# Side-chain swaps in a nanobody against a HIT domain-containing protein

The target was a HIT domain-containing protein from Pseudomonadota.

Target sequence: MASINGFNLHERLAADTLSLGRSRLCELRLMNDSTWPWVILVPMRAGIGEIYQLDEADQQRLLWESSELSRGMMVLFAGDKMNVAALGNMVPQLHLHHIVRFEGDPAWPAPVWGKQAPVAYDDAGLARVREQLAPVVAKLQS

Starting nanobody, numbered sequentially: EVQLVESGGGVVQPGGSLRLSCVASRINLSSHLIAWYRQTPGNQRDWLATITSEGDTSYADSVKGRFTVSRDNAKNTVYLQMNSLRPEDTALYYCRDIVPFYWGQGTLVTVSS

This is the structural model for those sequences.
Amino acid sequence: MASINGFNLHERLAADTLSLGRSRLCELRLMNDSTWPWVILVPMRAGIGEIYQLDEADQQRLLWESSELSRGMMVLFAGDKMNVAALGNMVPQLHLHHIVRFEGDPAWPAPVWGKQAPVAYDDAGLARVREQLAPVVAKLQS
Amino acid sequence: EVQLVESGGGVVQPGGSLRLSCVASRINLSSHLIAWYRQTPGNQRDWLATITSEGDTSYADSVKGRFTVSRDNAKNTVYLQMNSLRPEDTALYYCRDIVPFYWGQGTLVTVSS
């Protein structure tokens, strides 16, 4: 089920991430780097590369989903800071990163990009983190 | 169910050493980032040390040079070697798997003469 009204997840996003399901507005993707709790929101709208290209209702919904995801992840993982970013130079499809940061993580205090090679989830770790995130994802479906 | 179990705590005199162990069940730590924390009554848990899956380590300034984190993947265990212990190192010590998120139950270290 890759297409909704002409929306298709960018191939690099699909390759680098694992599905967590969908919210009302977004496809939710777990970054396949177990070093950080890292979830990406991808608005399911065709042809959108920037937040300002979404209509006003979708921008408001995106902010709400981003805020609730951030709240849930911070509680779940006992984070020190939430990093939120849209970095579209390589993947122009709009995607909003949410990364729980903690003192002593391998990149602290710098952004996580370019610090180390990703550490992929093993099957057991993936199953467990999906289970832990499920209530947070469910809240975004309302 | 996944558990992280800390052990090796106890009573030691100032200047002494202890080695703490963090053993996991139902999860293979070899690909996991593990961190050590400690907590004194009435305070938040303080980060002490991190070891990545590739063996890179980092330390809080308060323990740098005295504490060493290491791993033995064959035993599914992460260690915290604590040397030159001080009374202010008295705390409950925890290991933590960052993702998926788990804490251990803690092991008590008491440094007193």
């Amino acid at each position: 089920m890759a297409s909704i009204n002409g929306f298709n997840l960018h191939e690099r996003l699909a390759a680098d991430t694992l599905s967590l399901g969908r919210s009302r507005l977004c496809e939710l993707r777990l970054m396949n780097d177990s070093t950080w709790p890292w979830v990406i929101l991808v608005p399911m709208r065709a042809g959108i590369g920037e937040i300002y290209q979404l209509d006003e209702a979708d921008q408001q919904r995106l902010l709400w989903e981003s805020s609730e995801l951030s709240r849930g992840m911070m509680v779940l993982f006992a984070g020190d800071k939430m990093n939120v970013a849209a970095l579209g130079n390589m993947v122009p499809q709009l995607h909003l990163h949410h990364i729980v940061r903690f003192e002593g993580d391998p990149a602290w205090p710098a952004p996580v990009w370019g610090k180390q090679a990703p550490v992929a989830y093993d099957d057991a770790g993936l199953a467990r983190v999906r289970e832990q995130l499920a209530p947070v994802v469910a809240k975004l479906q309302s | 169910e996944v558990q992280l179990v800390e052990s090796g705590g106890g009573v030691v005199q100032p200047g002494g050493s202890l080695r703490l162990s963090c053993v996991a069940s139902r999860i293979n730590l070899s690909s996991h980032l593990i961190a050590w924390y400690r907590q004194t009554p009435g305070n938040q848990r303080d980060w002490l040390a991190t070891i990545t899956s590739e063996g890179d380590t980092s330390y809080a300034d308060s323990v740098k040079g005295r504490f060493t984190v290491s791993r033995d993947n064959a035993k599914n265990t992460v260690y915290l070697q604590m040397n030159s212990l001080r009374p202010e190192d008295t705390a409950l010590y925890y290991c933590r798997d960052i993702v998926p998120f788990y804490w251990g139950q803690g092991t008590l270290v008491t440094v007193s003469s």

Nothing here rests on measurement; every structure and outcome was predicted.

## Trial 1: Positions 31, 98 and 99

Binder serine 31 was swapped to arginine, isoleucine 98 to leucine and valine 99 to alanine. Ser31 had grazed target Ser34, Val119 and Asp122, Ile98 had touched target Phe102, and Val99 had nestled against target Ser34, Trp36, Pro37 and Tyr121. In short, binding was predicted to worsen. The variant could not be placed confidently, leaving the cause unknown.

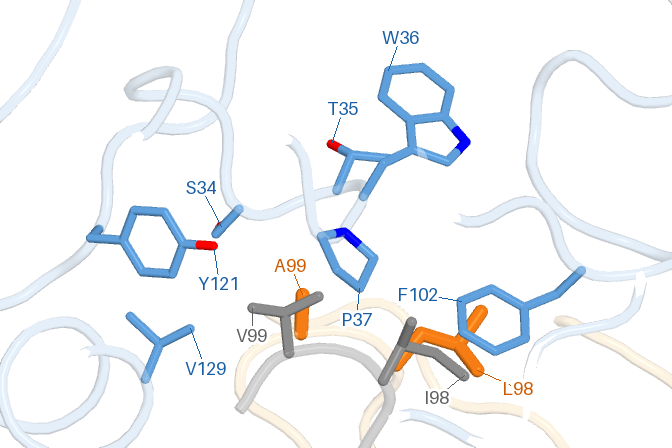
Valine 99 to alanine and isoleucine 98 to leucine (old side chains gray, new orange), with target residues including Trp36, Pro37 and Phe102 in blue. The close-ups each come from a single predicted structure, whose polar contacts are dashed; the text follows the consensus of the predictions, so the two can differ.

## Trial 2: Position 101

Binder phenylalanine 101 was swapped to leucine. It had rested against target Phe77 and Ala78, its backbone hydrogen-bonding to target Gln132. The variant's predicted grip was about as tight as before, so the incumbent stayed. Leu101 kept only the Phe77 contact, suggesting that the aromatic ring contributed little extra.

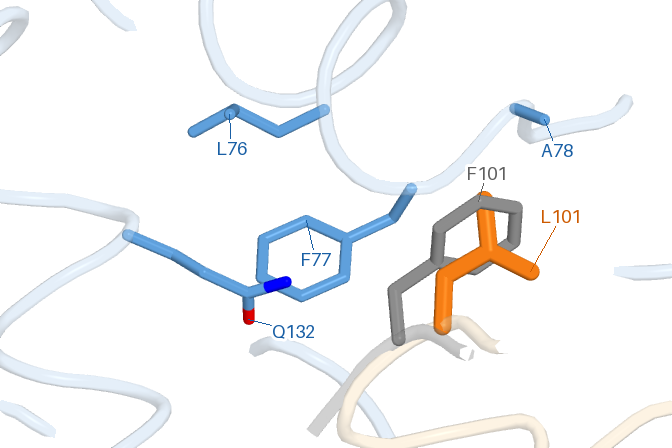
Phenylalanine 101 to leucine, with target Phe77, Ala78 and Gln132.

## Trial 3: Position 100

Binder proline 100, which lay against target Gly125 and Arg128, was swapped to leucine. Grafting this onto the incumbent greatly loosened its modelled grip. No reliable pose emerged. Proline restricts the backbone and may have held this version of the CDR3 loop in shape.

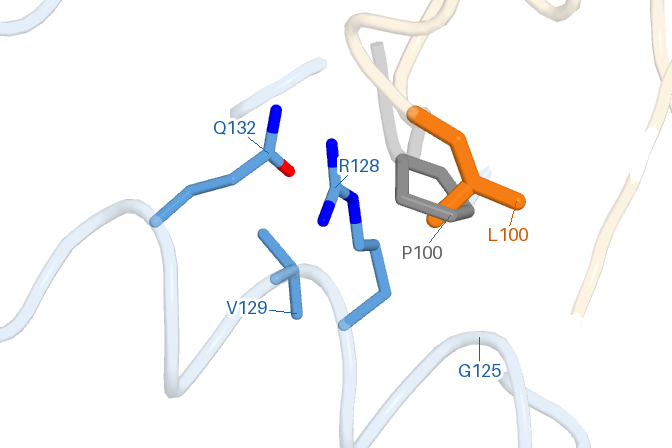
Proline 100 to leucine, with target Gly125, Arg128 and Val129.

## Trial 4: Positions 31, 32 and 99

Binder serine 31 was swapped to arginine, histidine 32 to tyrosine and valine 99 to alanine. The first two, in CDR1, had only brushed the target around Asp122, while Val99 had met target Ser34, Trp36, Pro37 and Tyr121. The prediction, in brief, was better binding, and the variant became the incumbent.

Arg31 hydrogen-bonded to the backbone of target Ala120, and through its own backbone to target Ser34. Tyr32 lay against target Ser34, Tyr121 and Asp122, hydrogen-bonding to the aspartate's backbone and side chain. Ala99 retained target Pro37 and Tyr121. Because the other swaps also appeared in trial 1, Tyr32 plausibly helped, although keeping Ile98 may also have mattered.

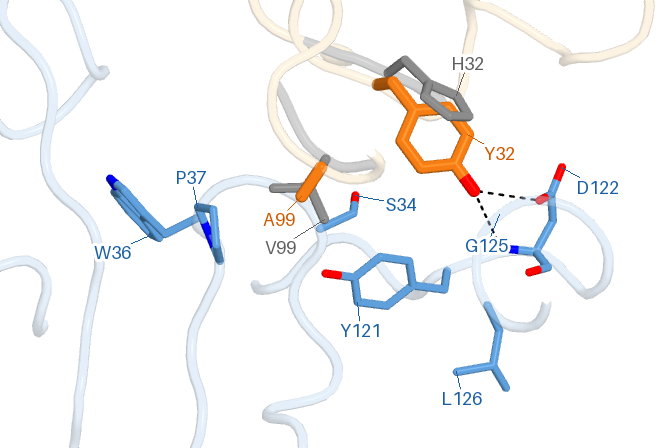
Valine 99 to alanine and histidine 32 to tyrosine, with target Ser34, Tyr121 and Asp122.

## Trial 5: Position 58

Binder serine 58, a CDR2 residue that scarcely reached target Gly104, was swapped to lysine. The variant's computed grip was tighter, making it the new incumbent. Lys58 hydrogen-bonded to the backbone of target Asp105 and Trp108. Its long, amine-tipped side chain probably reached loop carbonyls that serine could not.

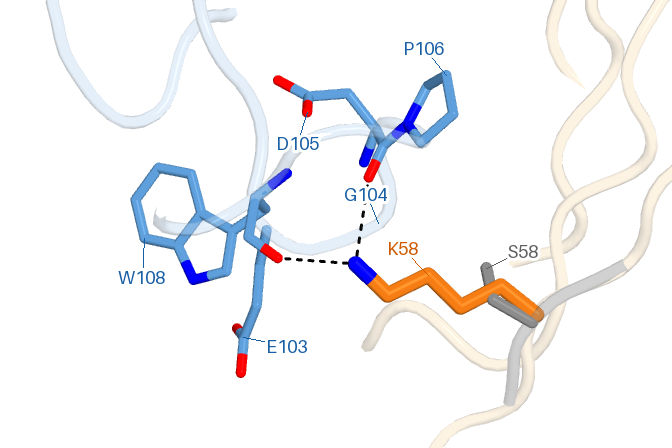
Serine 58 to lysine, with target Gly104, Asp105 and Trp108.

## Trial 6: Position 50

Binder threonine 50, which hydrogen-bonded to the backbone of target Gly104, was swapped to leucine. Adding this to the incumbent sharply weakened its predicted hold. Leu50 touched target Asp105 but lacked the hydrogen bond, and some CDR1 contacts disappeared. The site apparently suited a small hydroxyl-bearing residue better than a bulkier hydrocarbon.

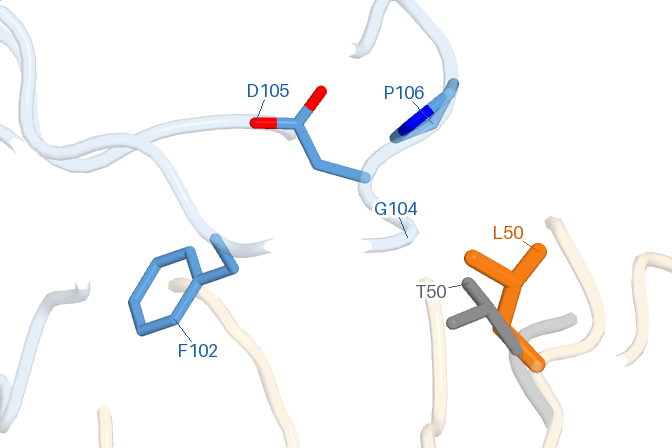
Threonine 50 to leucine, with target Gly104 and Asp105.

## Trial 7: Positions 31, 32, 100 and 101

Binder arginine 31, tyrosine 32 and proline 100 were each swapped to isoleucine, and phenylalanine 101 to tyrosine. The CDR1 pair had hydrogen-bonded to target Ser34, Ala120 and Asp122; the CDR3 pair had met target Phe77, Ala78 and the helix around Arg128. In short, much worse binding was expected. The pose was uncertain, but isoleucine could not have supplied CDR1's side-chain hydrogen bonds.

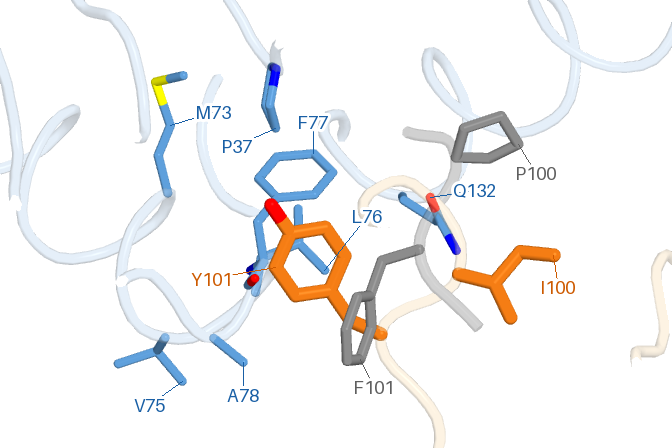
Phenylalanine 101 to tyrosine and proline 100 to isoleucine, overlaid on the incumbent's pose, with target Phe77 and Gln132.

## Trial 8: Positions 27, 50, 96 and 100

Binder isoleucine 27 was swapped to alanine, threonine 50 to aspartate, arginine 96 to tyrosine and proline 100 to asparagine. Ile27 had grazed target Gly125, on the helix where Pro100 rested. Thr50 and Arg96 had hydrogen-bonded to the target backbone at Gly104 and Phe77, respectively. The variant's predicted grip was far looser. No dependable pose was found, though disruption of those bonds was one possible cause.

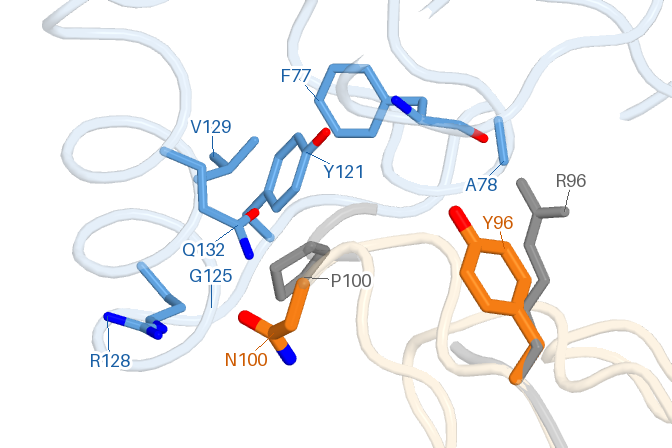
Proline 100 to asparagine and arginine 96 to tyrosine, overlaid on the incumbent's pose, with target Phe77, Gly125 and Arg128.

## Trial 9: Positions 28, 31, 53 and 100

Binder asparagine 28 was swapped to aspartate, arginine 31 to serine, serine 53 to proline and proline 100 to leucine. Asn28 had skimmed target Asp122, and Ser53 target Val119; Arg31 had engaged target Ser34, Ala120 and Asp122, and Pro100 the Gly125 helix. Grafted onto the incumbent, these swaps greatly loosened its computed grip.

Ser31 lost the Ala120 bond, and CDR3 lost contact with target Pro37. These losses may have outweighed new backbone hydrogen bonds from Asp28 to target Asp122 and from Leu100 to target Gln132. Asp28 also put a like charge near Asp122.

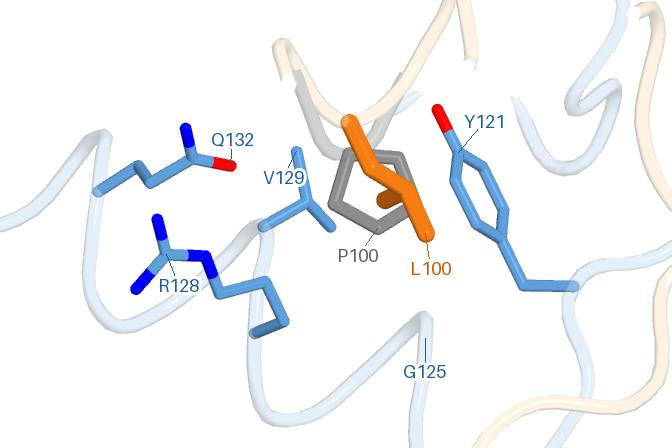
Proline 100 to leucine, with target Tyr121, Gly125 and Gln132.

## Trial 10: Positions 31, 52 and 53

Binder arginine 31 was swapped to valine, threonine 52 to asparagine and serine 53 to leucine. Arg31 had bonded to target Ser34 and Ala120, Thr52 had leaned on target Pro106, and Ser53 had brushed target Val119. The prediction, in brief, was far weaker binding. Without a trustworthy pose, the loss of arginine's polar reach remained only a candidate explanation.

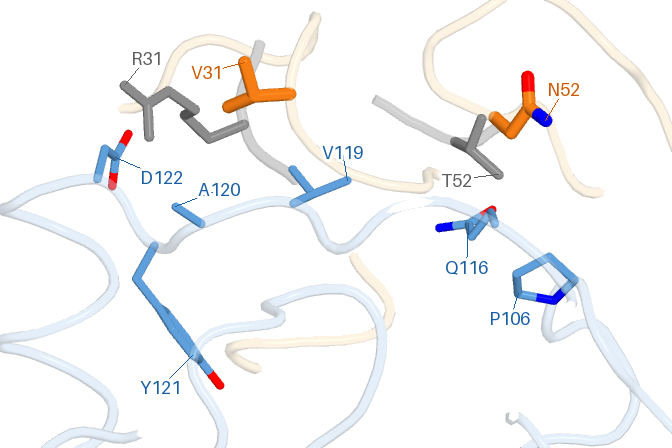
Arginine 31 to valine and threonine 52 to asparagine, with target Pro106, Ala120 and Asp122.

## Trial 11: Positions 53, 101 and 102

Binder serine 53 was swapped to phenylalanine, phenylalanine 101 to tyrosine and tyrosine 102 to serine. Ser53 had grazed target Val119, Phe101 had contacted target Phe77, Ala78 and Gln132, and Tyr102 had lain against and hydrogen-bonded to target Arg128. The variant's modelled grip was much looser. Phe53 gained contact with target Thr35 and Val119, but Tyr101 kept only Phe77, and Ser102 hardly reached Arg128. The CDR3 losses may have dominated.

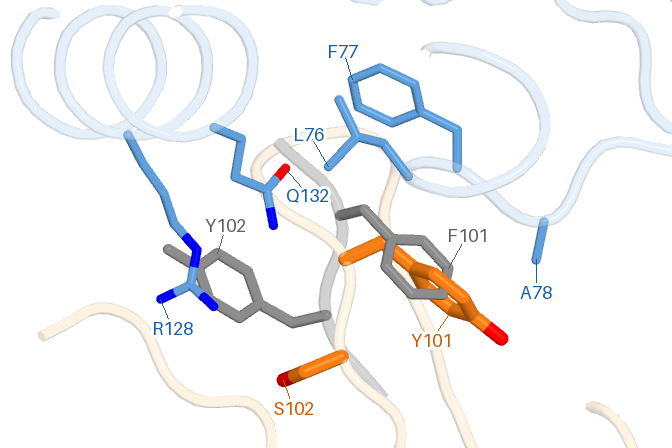
Phenylalanine 101 to tyrosine and tyrosine 102 to serine, with target Phe77, Arg128 and Gln132.

## Trial 12: Positions 31, 54, 96 and 101

Binder arginine 31 was swapped to lysine, glutamate 54 to aspartate, arginine 96 to serine and phenylalanine 101 to tyrosine. The arginines had bonded to the target backbone at Ala120 and Phe77, Glu54 had skimmed target Val119, and Phe101 had covered target Phe77 and Ala78. Introducing these swaps greatly weakened the incumbent's predicted hold. The pose was unreliable; shortening Arg96 was the most drastic change, but its effect was not isolated.

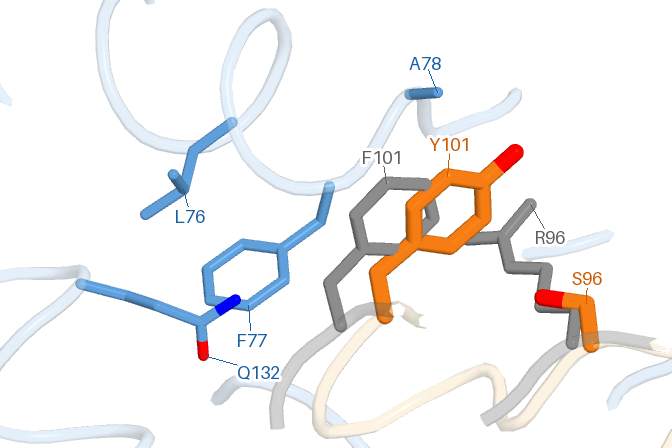
Phenylalanine 101 to tyrosine and arginine 96 to serine, with target Phe77 and Ala78.

## Trial 13: Positions 33, 98, 100 and 101

Binder leucine 33 was swapped to valine, isoleucine 98 and proline 100 to leucine, and phenylalanine 101 to glycine. Leu33 had touched target Phe102 and Pro106, Ile98 target Pro37 and Phe102, Pro100 the target's Gly125 helix, and Phe101 target Phe77, Ala78 and Gln132. In short, better binding was predicted, and the variant replaced the incumbent.

Val33 met target Thr35 and Pro106, and Leu98 target Phe102 and Asp105. Leu100 rested on target Gly125 and took over the backbone hydrogen bond to Gln132, while Gly101 made little contact. CDR1 gained contacts, although binder Tyr102 released target Arg128. Since Leu100 had appeared in poor variants beside Phe101, flexible glycine may have helped the loop accommodate it, but no swap could be credited alone.

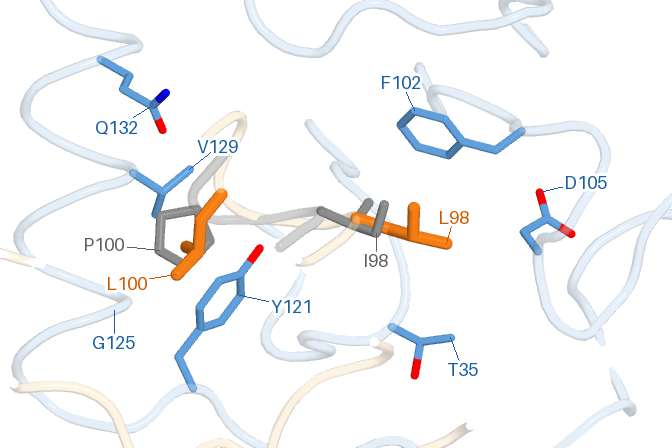
Proline 100 and isoleucine 98 to leucine, with target Phe102, Asp105, Gly125 and Gln132.

## Trial 14: Position 58

Binder lysine 58, which hydrogen-bonded to the backbone of target Asp105 and Trp108, was swapped to arginine. The variant's expected grip was essentially unchanged, and the incumbent stayed. Arg58 made the same bonds, suggesting that either long, positively charged donor served.

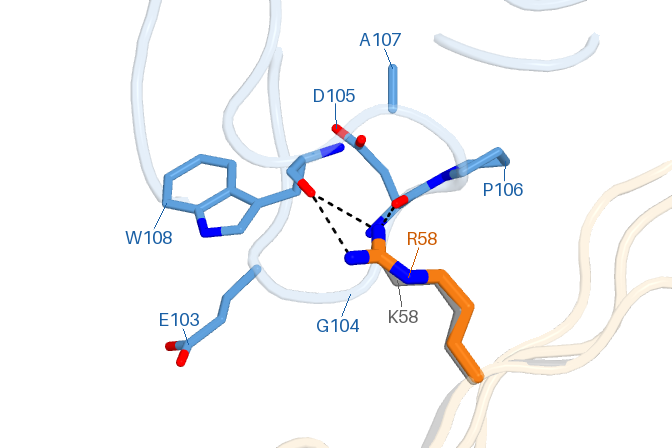
Lysine 58 to arginine, with target Asp105 and Trp108.

## Trial 15: Positions 33, 99 and 100

Binder valine 33 was swapped to leucine, alanine 99 to proline and leucine 100 to glycine. Val33 had touched target Thr35 and Pro106, Ala99 target Ser34 and Tyr121, and Leu100 target Gly125 and Gln132. Grafting these onto the incumbent greatly loosened its predicted grip. Contacts with Thr35 and Gly125 were lost, yet Pro99 added target Pro37 and Phe77, and binder Asp97 formed a salt bridge with target Arg128. The contacts did not explain so large a decline.

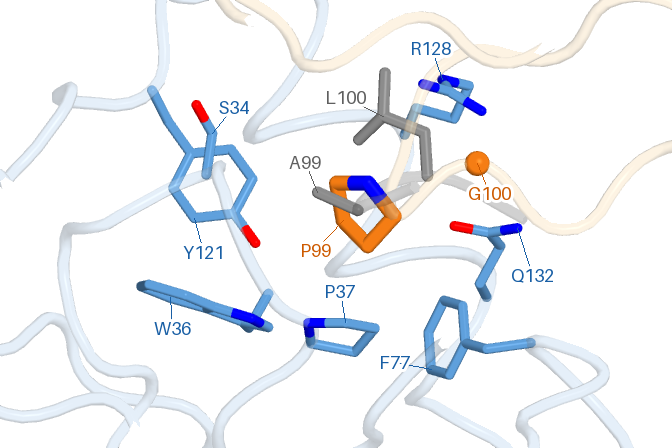
Alanine 99 to proline and leucine 100 to glycine, with target Pro37, Phe77 and Tyr121.

## What the predictions favored

The best design came from trial 13, retained the swaps of trials 4 and 5, and was predicted to bind far better than the start, with a confidently modelled interface.

Final sequence: EVQLVESGGGVVQPGGSLRLSCVASRINLSRYVIAWYRQTPGNQRDWLATITSEGDTKYADSVKGRFTVSRDNAKNTVYLQMNSLRPEDTALYYCRDLALGYWGQGTLVTVSS

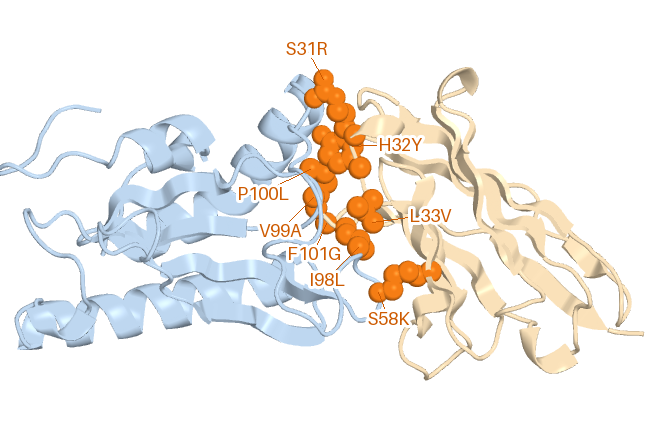
The final complex, with the target pale blue, the binder pale orange and side chains that differ from the start as orange spheres.

The predictions favored hydrogen-bond donors facing the target's backbone: binder Arg31 and Tyr32 at the Ala120–Asp122 loop, Thr50 and lysine or arginine 58 at the Gly104–Trp108 loop, and Arg96 at Phe77. Among these, only positions 50 and 58 were tested singly. Nonpolar contact came from aliphatic binder residues, notably Val33, Leu98, Ala99 and Leu100, favored in combination with Gly101.

They disfavored leucine at binder position 50, leucine at 100 as a lone swap, and the combination containing Pro99 and Gly100. Every variant that replaced Arg31, Tyr32 or Arg96, or introduced Tyr101, was also predicted to bind far worse, though each carried other swaps.